# Tracing side-chain changes in an antibody Fv against a Rickettsia PPIase

The target is the PpiC domain of a parvulin-like PPIase from Rickettsia felis.

Target sequence: KEQIKVAHILVKSQKEANNIKTKLSKGGNFTKLAEESSLDKASASNGGVIGYILLNQPGQLVPEFEKKAFALKVNEVSTPVKTDFGWHIIKVLE

Starting Fv, numbered sequentially along each chain: VH: EVQLVQSGAEVKKPGESLKISCKGSGYNLTNSHIGWVRQMPGKGLEWMGIINVHNNDTRYSPSFQGQVTISADKSISTAYLQWSSLKASDTAMYYCARVQHIIEAFAFWGQGTLVTVSS VL: DIVMTQSPDSLAVSLGERATINCKSSQSLLDSRLDENLLAWYQQKPGQPPKLLIYWASKRFSGVPDRFSGSGSGTDFTLTISSLQAEDVAVYYCQQTYSYPRTFGQGTKVEIK

Structure prediction before any mutation:
Amino acid sequence: KEQIKVAHILVKSQKEANNIKTKLSKGGNFTKLAEESSLDKASASNGGVIGYILLNQPGQLVPEFEKKAFALKVNEVSTPVKTDFGWHIIKVLE
Amino acid sequence: EVQLVQSGAEVKKPGESLKISCKGSGYNLTNSHIGWVRQMPGKGLEWMGIINVHNNDTRYSPSFQGQVTISADKSISTAYLQWSSLKASDTAMYYCARVQHIIEAFAFWGQGTLVTVSS
Amino acid sequence: DIVMTQSPDSLAVSLGERATINCKSSQSLLDSRLDENLLAWYQQKPGQPPKLLIYWASKRFSGVPDRFSGSGSGTDFTLTISSLQAEDVAVYYCQQTYSYPRTFGQGTKVEIK
Repeated sequence: KEQIKVAHILVKSQKEANNIKTKLSKGGNFTKLAEESSLDKASASNGGVIGYILLNQPGQLVPEFEKKAFALKVNEVSTPVKTDFGWHIIKVLE
Repeated sequence: EVQLVQSGAEVKKPGESLKISCKGSGYNLTNSHIGWVRQMPGKGLEWMGIINVHNNDTRYSPSFQGQVTISADKSISTAYLQWSSLKASDTAMYYCARVQHIIEAFAFWGQGTLVTVSS
Repeated sequence: DIVMTQSPDSLAVSLGERATINCKSSQSLLDSRLDENLLAWYQQKPGQPPKLLIYWASKRFSGVPDRFSGSGSGTDFTLTISSLQAEDVAVYYCQQTYSYPRTFGQGTKVEIK
């Protein structure tokens, strides 16, 4: 089965997510921004890395996140994604 | 559906060793955090500890530090709970559970492994 | 270690009535950046493993019926079952997810009256 390695930065509001996206567009470092800004403490301490997720494996993450992540190319950074946790900026690493 | 499949029930004598397992079925546990929870007969839930399956980084509740060993083998998507010398007071149901990223709660639980230690 | 104390230890509630379970932590569970309280509620039916009901004090986990709701903040939290059903007979546990070691409340048994 196909799988991807993903990272994210979770923030409280769309405004914060847009600010993160802007910093990334200006050459900001995803790893450092995740460590500094992400509300997901476990992944933030590891540069935002969640790990591998499998295509069509329900219950890994919320559907909105997974749908967006699998649509990204390797090294592509998403537009802000709303979930019940807040707002995510997602990056596919592999 | 995510499943955590635990090894079967055990009947042991005091002083014997035991290693029970928790394996991801249809799910790769490699970057997961797996916790272990004890429930003694008729009692509540006790958090024993947690392991990062990727690198074997572990944390124990002070009550269980030095009493059990939590380990993992990421190559086979399996976590373990282990005793070097069982006591009758180790008789309990043992659950493994996967931490849901972000919320840090146990969203997925194994079916449990009943360990009975008696003479 | 954060001590979690539930009340009552048990309660009997008629079908269709409201059940209320309280959980108190020995220190605040509020994460100021997330602006959420790091507390979870679990349901354990007889002979089954626990199931996650509520995370972050008030957020319903996927597939959990609307009759389950969580509230509270800081150190005082409540799980409410708005209209008790027969399948809700279980022991309910709160758990703080704020710091290690994670700790559970002692459990509250809910029965049909």

All structures and binding effects here are computational judgments drawn from modelled interfaces, not measurements.

## Design 1

Light p.Trp56Gln is a probable impairment to predicted binding. Light Trp56, in CDR-L2, rests against target Phe85, whereas the glutamine variant cannot be placed reliably. A polar amide is presumably a poor substitute for a broad aromatic face. The starting Fv remains the baseline, the best design so far.

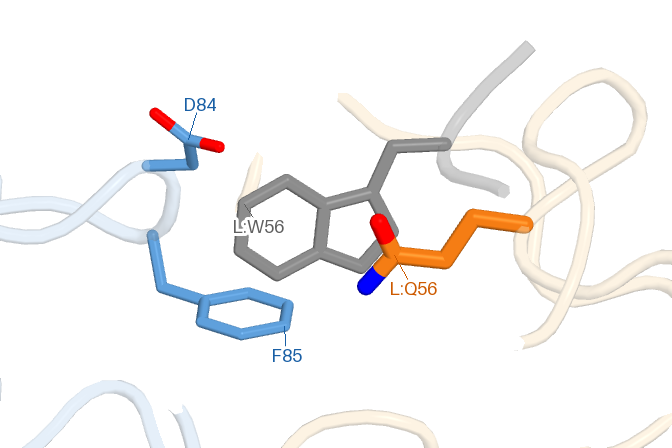
Light p.Trp56Gln beside target Asp84 and Phe85, with the old side chain gray, the new one orange and target residues blue. Dashes in these pictures mark polar contacts in a single prediction; the text goes by what most predictions agree on, which may be fewer bonds.

## Design 2

The variant with heavy p.Arg98Gln and light p.Leu34Ala seems, by prediction, to bind less strongly than the baseline. Heavy Arg98, in CDR-H3, has no consistent target contact, while light Leu34, in CDR-L1, meets target Leu39. Alanine could sacrifice that hydrophobic contact, but the variant's placement is uncertain and either change could be responsible.

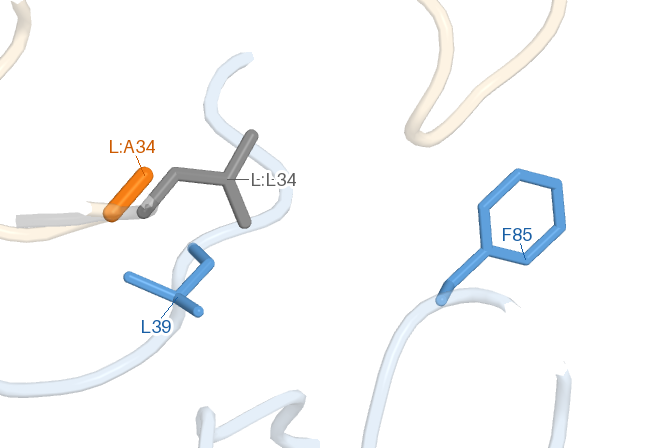
Light p.Leu34Ala with target Leu39 and Phe85.

## Design 3

Light p.Asp35Phe and light p.Tyr55Asp modify the binder, and its predicted affinity falls sharply. Beforehand, light Asp35 in CDR-L1 only grazes target Lys12, and light Tyr55, a framework residue, lies against target Phe85. Afterwards, no dependable arrangement emerges. A carboxylate beside a phenyl ring is plausibly costly, though this pair does not isolate it.

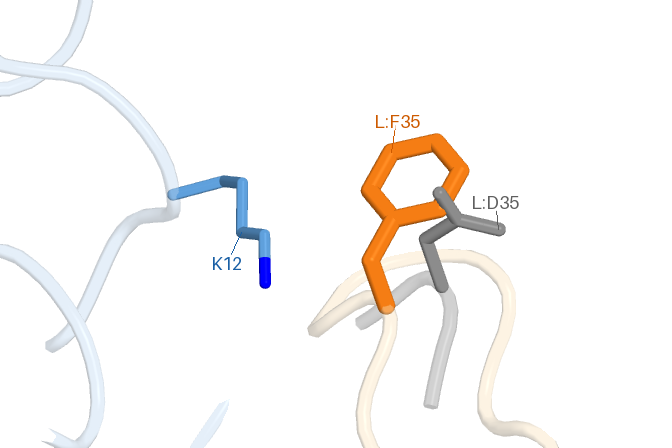
Light p.Asp35Phe near target Lys12.

## Design 4

Applied to the baseline, heavy p.Ile102Ala and heavy p.Phe108Tyr strongly disfavor predicted binding. Both sit in CDR-H3, where heavy Ile102 nestles against target His8, Asp40 and Phe85, and heavy Phe108 touches target Gly59. The variant has no convincing placement. Alanine may leave a gap where isoleucine fits, but the tyrosine's added hydroxyl could also contribute.

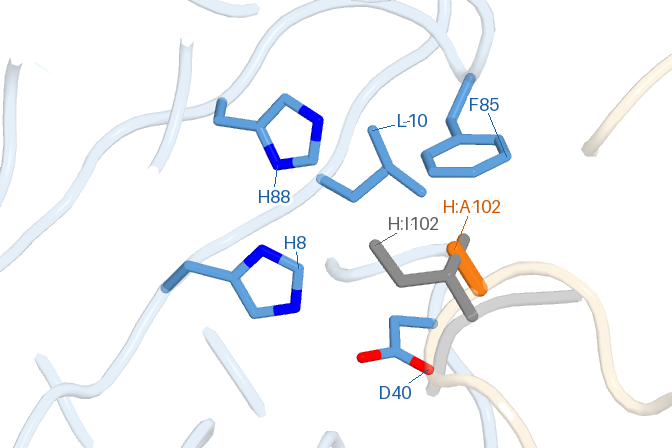
Heavy p.Ile102Ala among target His8, Leu10, Asp40, Phe85 and His88.

## Design 5

If we introduce light p.Tyr55Met, we see roughly steady predicted binding. Methionine keeps the contact with target Phe85, and the light Leu34 backbone gains a hydrogen bond to target Lys12. A flexible, nonpolar side chain can apparently stand in for the ring. With no clear gain, the baseline keeps tyrosine.

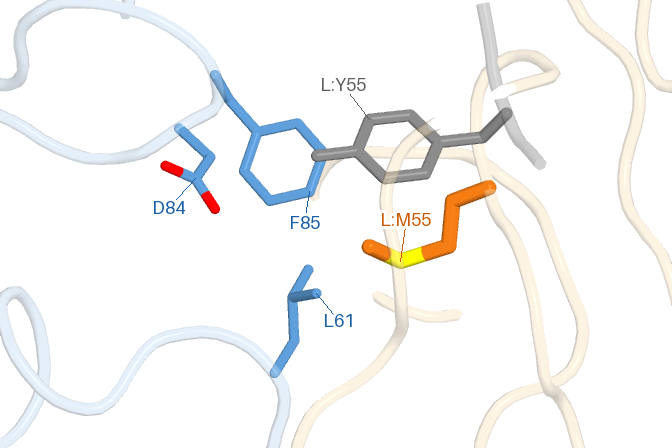
Light p.Tyr55Met with target Leu61, Asp84 and Phe85.

## Design 6

Once heavy p.Arg98Gln is introduced alone, the modelled interaction weakens. The arginine has no stable target partner, and the variant's position is unresolved, so contacts do not explain the loss. This change could account for design 2, leaving the cost of light p.Leu34Ala unknown.

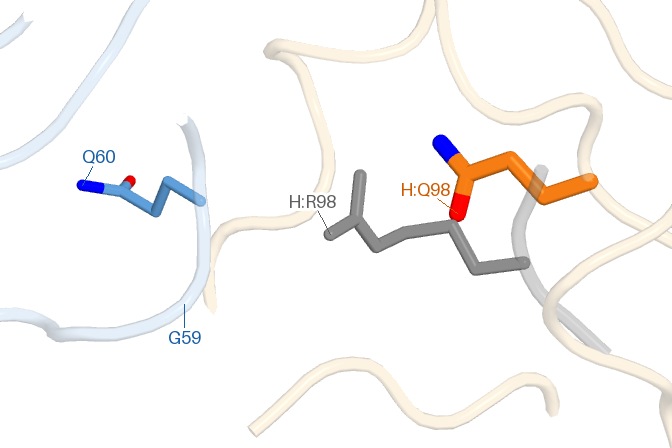
Heavy p.Arg98Gln with target Gly59 and Gln60.

## Design 7

Heavy p.Arg98Lys is a probable improvement in predicted binding. Like arginine, lysine makes no lasting target contact. The hydrogen bond from the light Leu34 backbone to target Lys12 appears, but it also appears in design 5 without benefit. Since glutamine hurts and lysine helps, a less bulky positive group may support the loop's shape. This becomes the baseline.

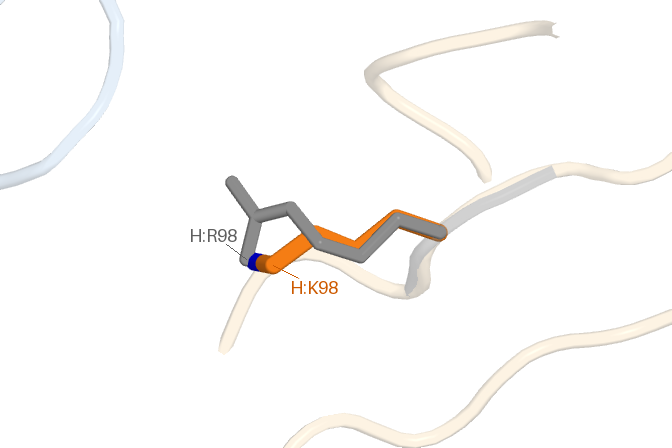
Heavy p.Arg98Lys, with the old binder overlaid on the new pose and no target residue near enough to draw.

## Design 8

The heavy p.Asn52Thr variant seems to bind less strongly than the baseline in the prediction. Heavy Asn52, in CDR-H2, brushes target Ser45 and Asn46, while threonine makes no regular contact. Two hydrogen bonds also disappear: heavy Glu104 to the target Ala42 backbone, and the light Leu34 backbone to target Lys12. The asparagine's amide may therefore help seat the wider interface.

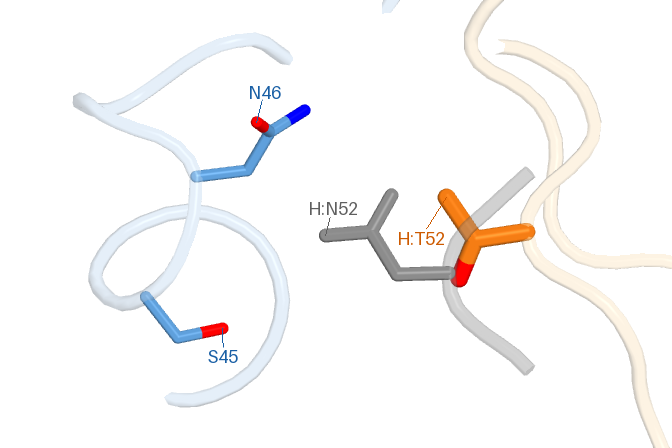
Heavy p.Asn52Thr beside target Ser45 and Asn46.

## Design 9

Through heavy p.Asn31Asp and heavy p.His101Asn, the binder's computed affinity rises. In CDR-H1, heavy Asp31 turns a hydrogen bond with target Lys5 into a salt bridge, keeps its contacts with target Val49 and Gly51, and adds a hydrogen bond from its backbone to target Asn46.

In CDR-H3, heavy Asn101 gives up histidine's contact with target Ser43 and its hydrogen bond to the target Ile50 backbone. It still touches that isoleucine, and now meets and hydrogen-bonds to target Asp40. Both new pairings are chemically complementary, so neither change earns sole credit. Both enter the baseline.

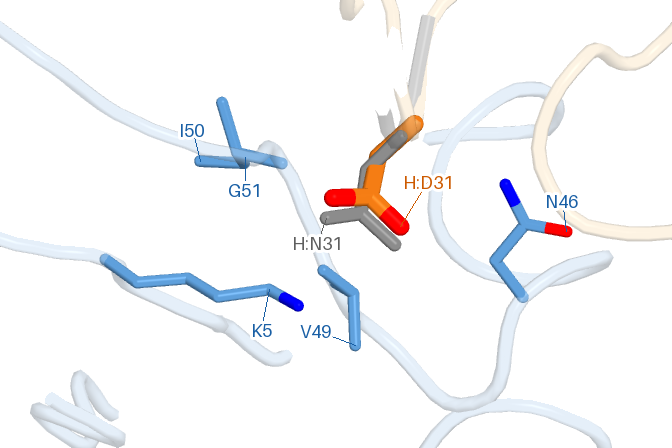
Heavy p.Asn31Asp with target Lys5, Asn46, Val49, Ile50 and Gly51.

## Design 10

Applied to this baseline, light p.Tyr55His disfavors predicted binding. Histidine still lies against target Phe85, so a lost contact is not the explanation. Given that methionine is tolerated on an earlier baseline, nonpolar surface and reach may matter more here than having a ring.

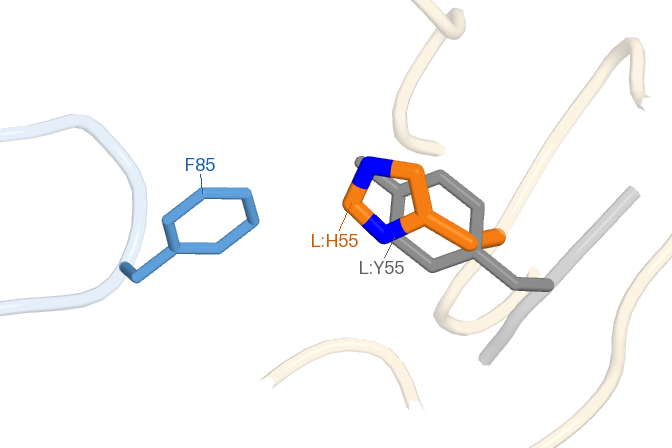
Light p.Tyr55His beside target Phe85.

## Design 11

If we introduce heavy p.Gln100Thr, we see much looser predicted binding. Heavy Gln100, in CDR-H3, hydrogen-bonds to the backbone of target Gln60, which threonine scarcely reaches. New contacts, from heavy Val2 to target Gln57 and from heavy Phe108 to target Gly59 and Gln60, do not compensate. Threonine is polar, but probably too short to make the bond.

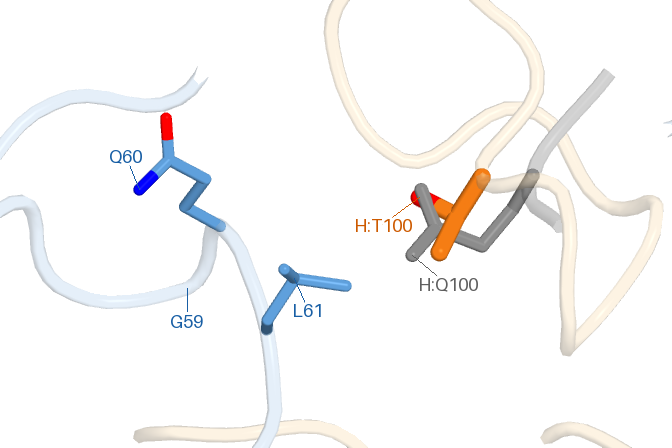
Heavy p.Gln100Thr with target Gly59, Gln60 and Leu61.

## Design 12

Once light p.Arg33Trp and light p.Tyr55Ile are introduced, the modelled interaction weakens greatly. In the baseline, light Arg33 in CDR-L1 hydrogen-bonds to the target Ser37 backbone and leans on target Leu39, while light Tyr55 meets target Phe85. The variant yields no trustworthy geometry. Rigid tryptophan may miss the hydrogen bond, or branched isoleucine may fit less well than methionine; the effects cannot be separated.

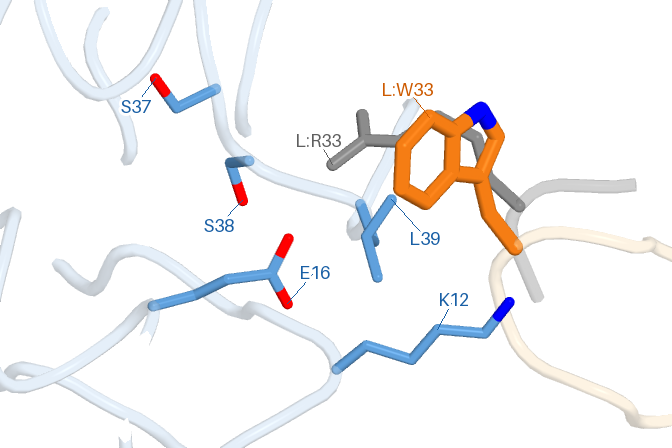
Light p.Arg33Trp near target Lys12, Glu16, Ser37, Ser38 and Leu39.

## Design 13

Heavy p.Gln100Leu with light p.Asp31Trp is a probable impairment to predicted binding. Leucine touches target Gln60 but cannot make glutamine's hydrogen bond. In CDR-L1, tryptophan lies against target Leu39 and Lys41, replacing aspartate's salt bridge to that lysine. Taken together, the added packing apparently fails to repay two lost polar interactions, even with a new contact between light Phe61 and target Gly59.

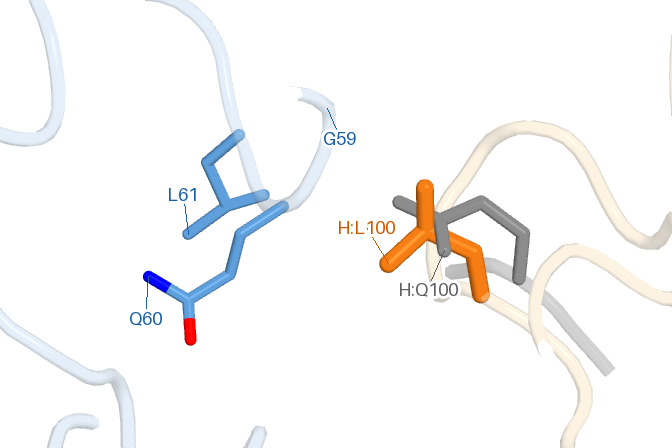
Heavy p.Gln100Leu with target Gly59, Gln60 and Leu61.

## Design 14

The variant with light p.Asp35Glu and light p.Lys59Arg is predicted to bind more strongly than the baseline. Neither original residue holds a target contact in this baseline. Now light Glu35 just reaches target Lys12, and light Arg59, in CDR-L2, hydrogen-bonds to the target Asp84 backbone. Each change preserves charge while extending reach, which may explain their joint benefit. Both are carried forward.

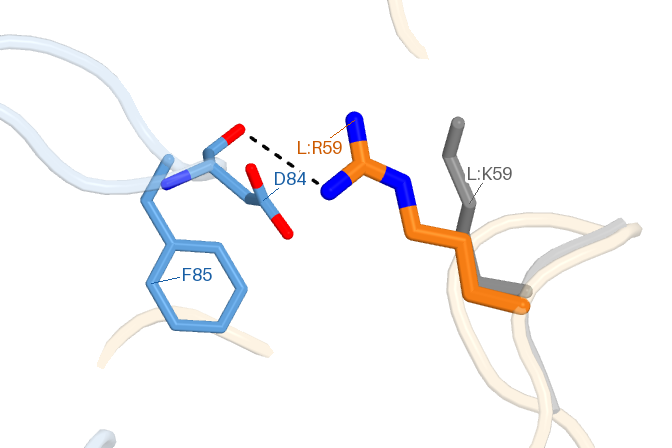
Light p.Lys59Arg beside target Asp84 and Phe85.

## Design 15

Heavy p.Thr30Ala and heavy p.Asp57Lys modify the binder, and its predicted affinity holds about steady. These positions, in CDR-H1 and CDR-H2 respectively, have no persistent target contact before or after, which probably explains why even a charge reversal is tolerated. The baseline is unchanged.

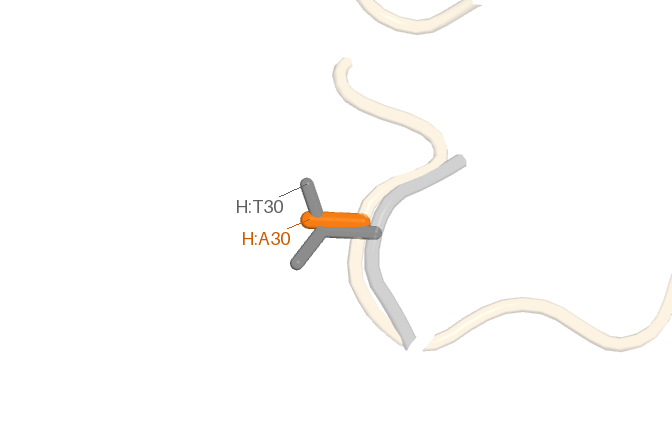
Heavy p.Thr30Ala, with no target residue close enough to show.

## What the predictions favor

Design 14 is the best overall, combining heavy p.Asn31Asp, p.Arg98Lys and p.His101Asn with light p.Asp35Glu and p.Lys59Arg. Its predicted binding is far better than the starting Fv's, with moderate confidence in the modelled interface.

Final sequence: VH: EVQLVQSGAEVKKPGESLKISCKGSGYNLTDSHIGWVRQMPGKGLEWMGIINVHNNDTRYSPSFQGQVTISADKSISTAYLQWSSLKASDTAMYYCAKVQNIIEAFAFWGQGTLVTVSS VL: DIVMTQSPDSLAVSLGERATINCKSSQSLLDSRLEENLLAWYQQKPGQPPKLLIYWASRRFSGVPDRFSGSGSGTDFTLTISSLQAEDVAVYYCQQTYSYPRTFGQGTKVEIK

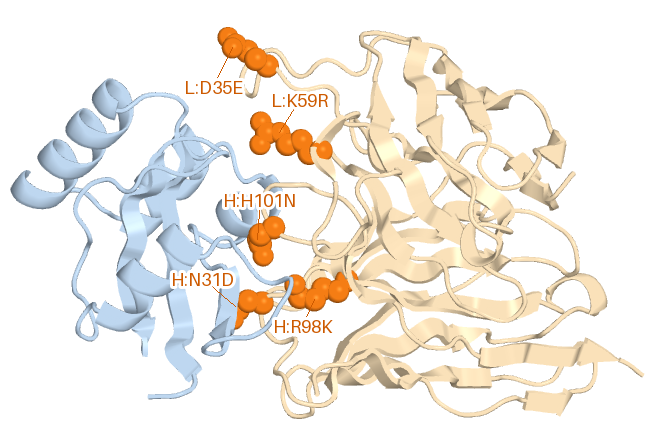
The final complex, with the target pale blue, the binder pale orange and side chains that differ from the start as orange spheres.

The predictions favor hydrophobic cover for target Phe85, supplied by heavy Ile102 and Ile103 and light Tyr55 and Trp56. Methionine is tolerated at light 55, but histidine there and glutamine at light 56 are disfavored.

Around that patch, they favor polar side chains long enough to reach the target backbone: heavy Gln100 to target Gln60, light Arg33 to target Ser37, and light Arg59 to target Asp84. Acidic residues face lysines, with heavy Asp31 at target Lys5, light Asp31 at target Lys41 and, marginally, light Glu35 at target Lys12. Heavy Asn101 hydrogen-bonds to target Asp40, and in the final model heavy Asn52 does so to target Ser45 and Asn46. Of these polar residues, only heavy Gln100 and Asn52 are tested singly.

At heavy 98, the predictions prefer lysine to arginine and disfavor glutamine, apparently through an indirect effect. More broadly, they argue against shortening hydrogen-bonding side chains, trading polar pairings for hydrophobic bulk, or making the cover over target Phe85 smaller and more polar.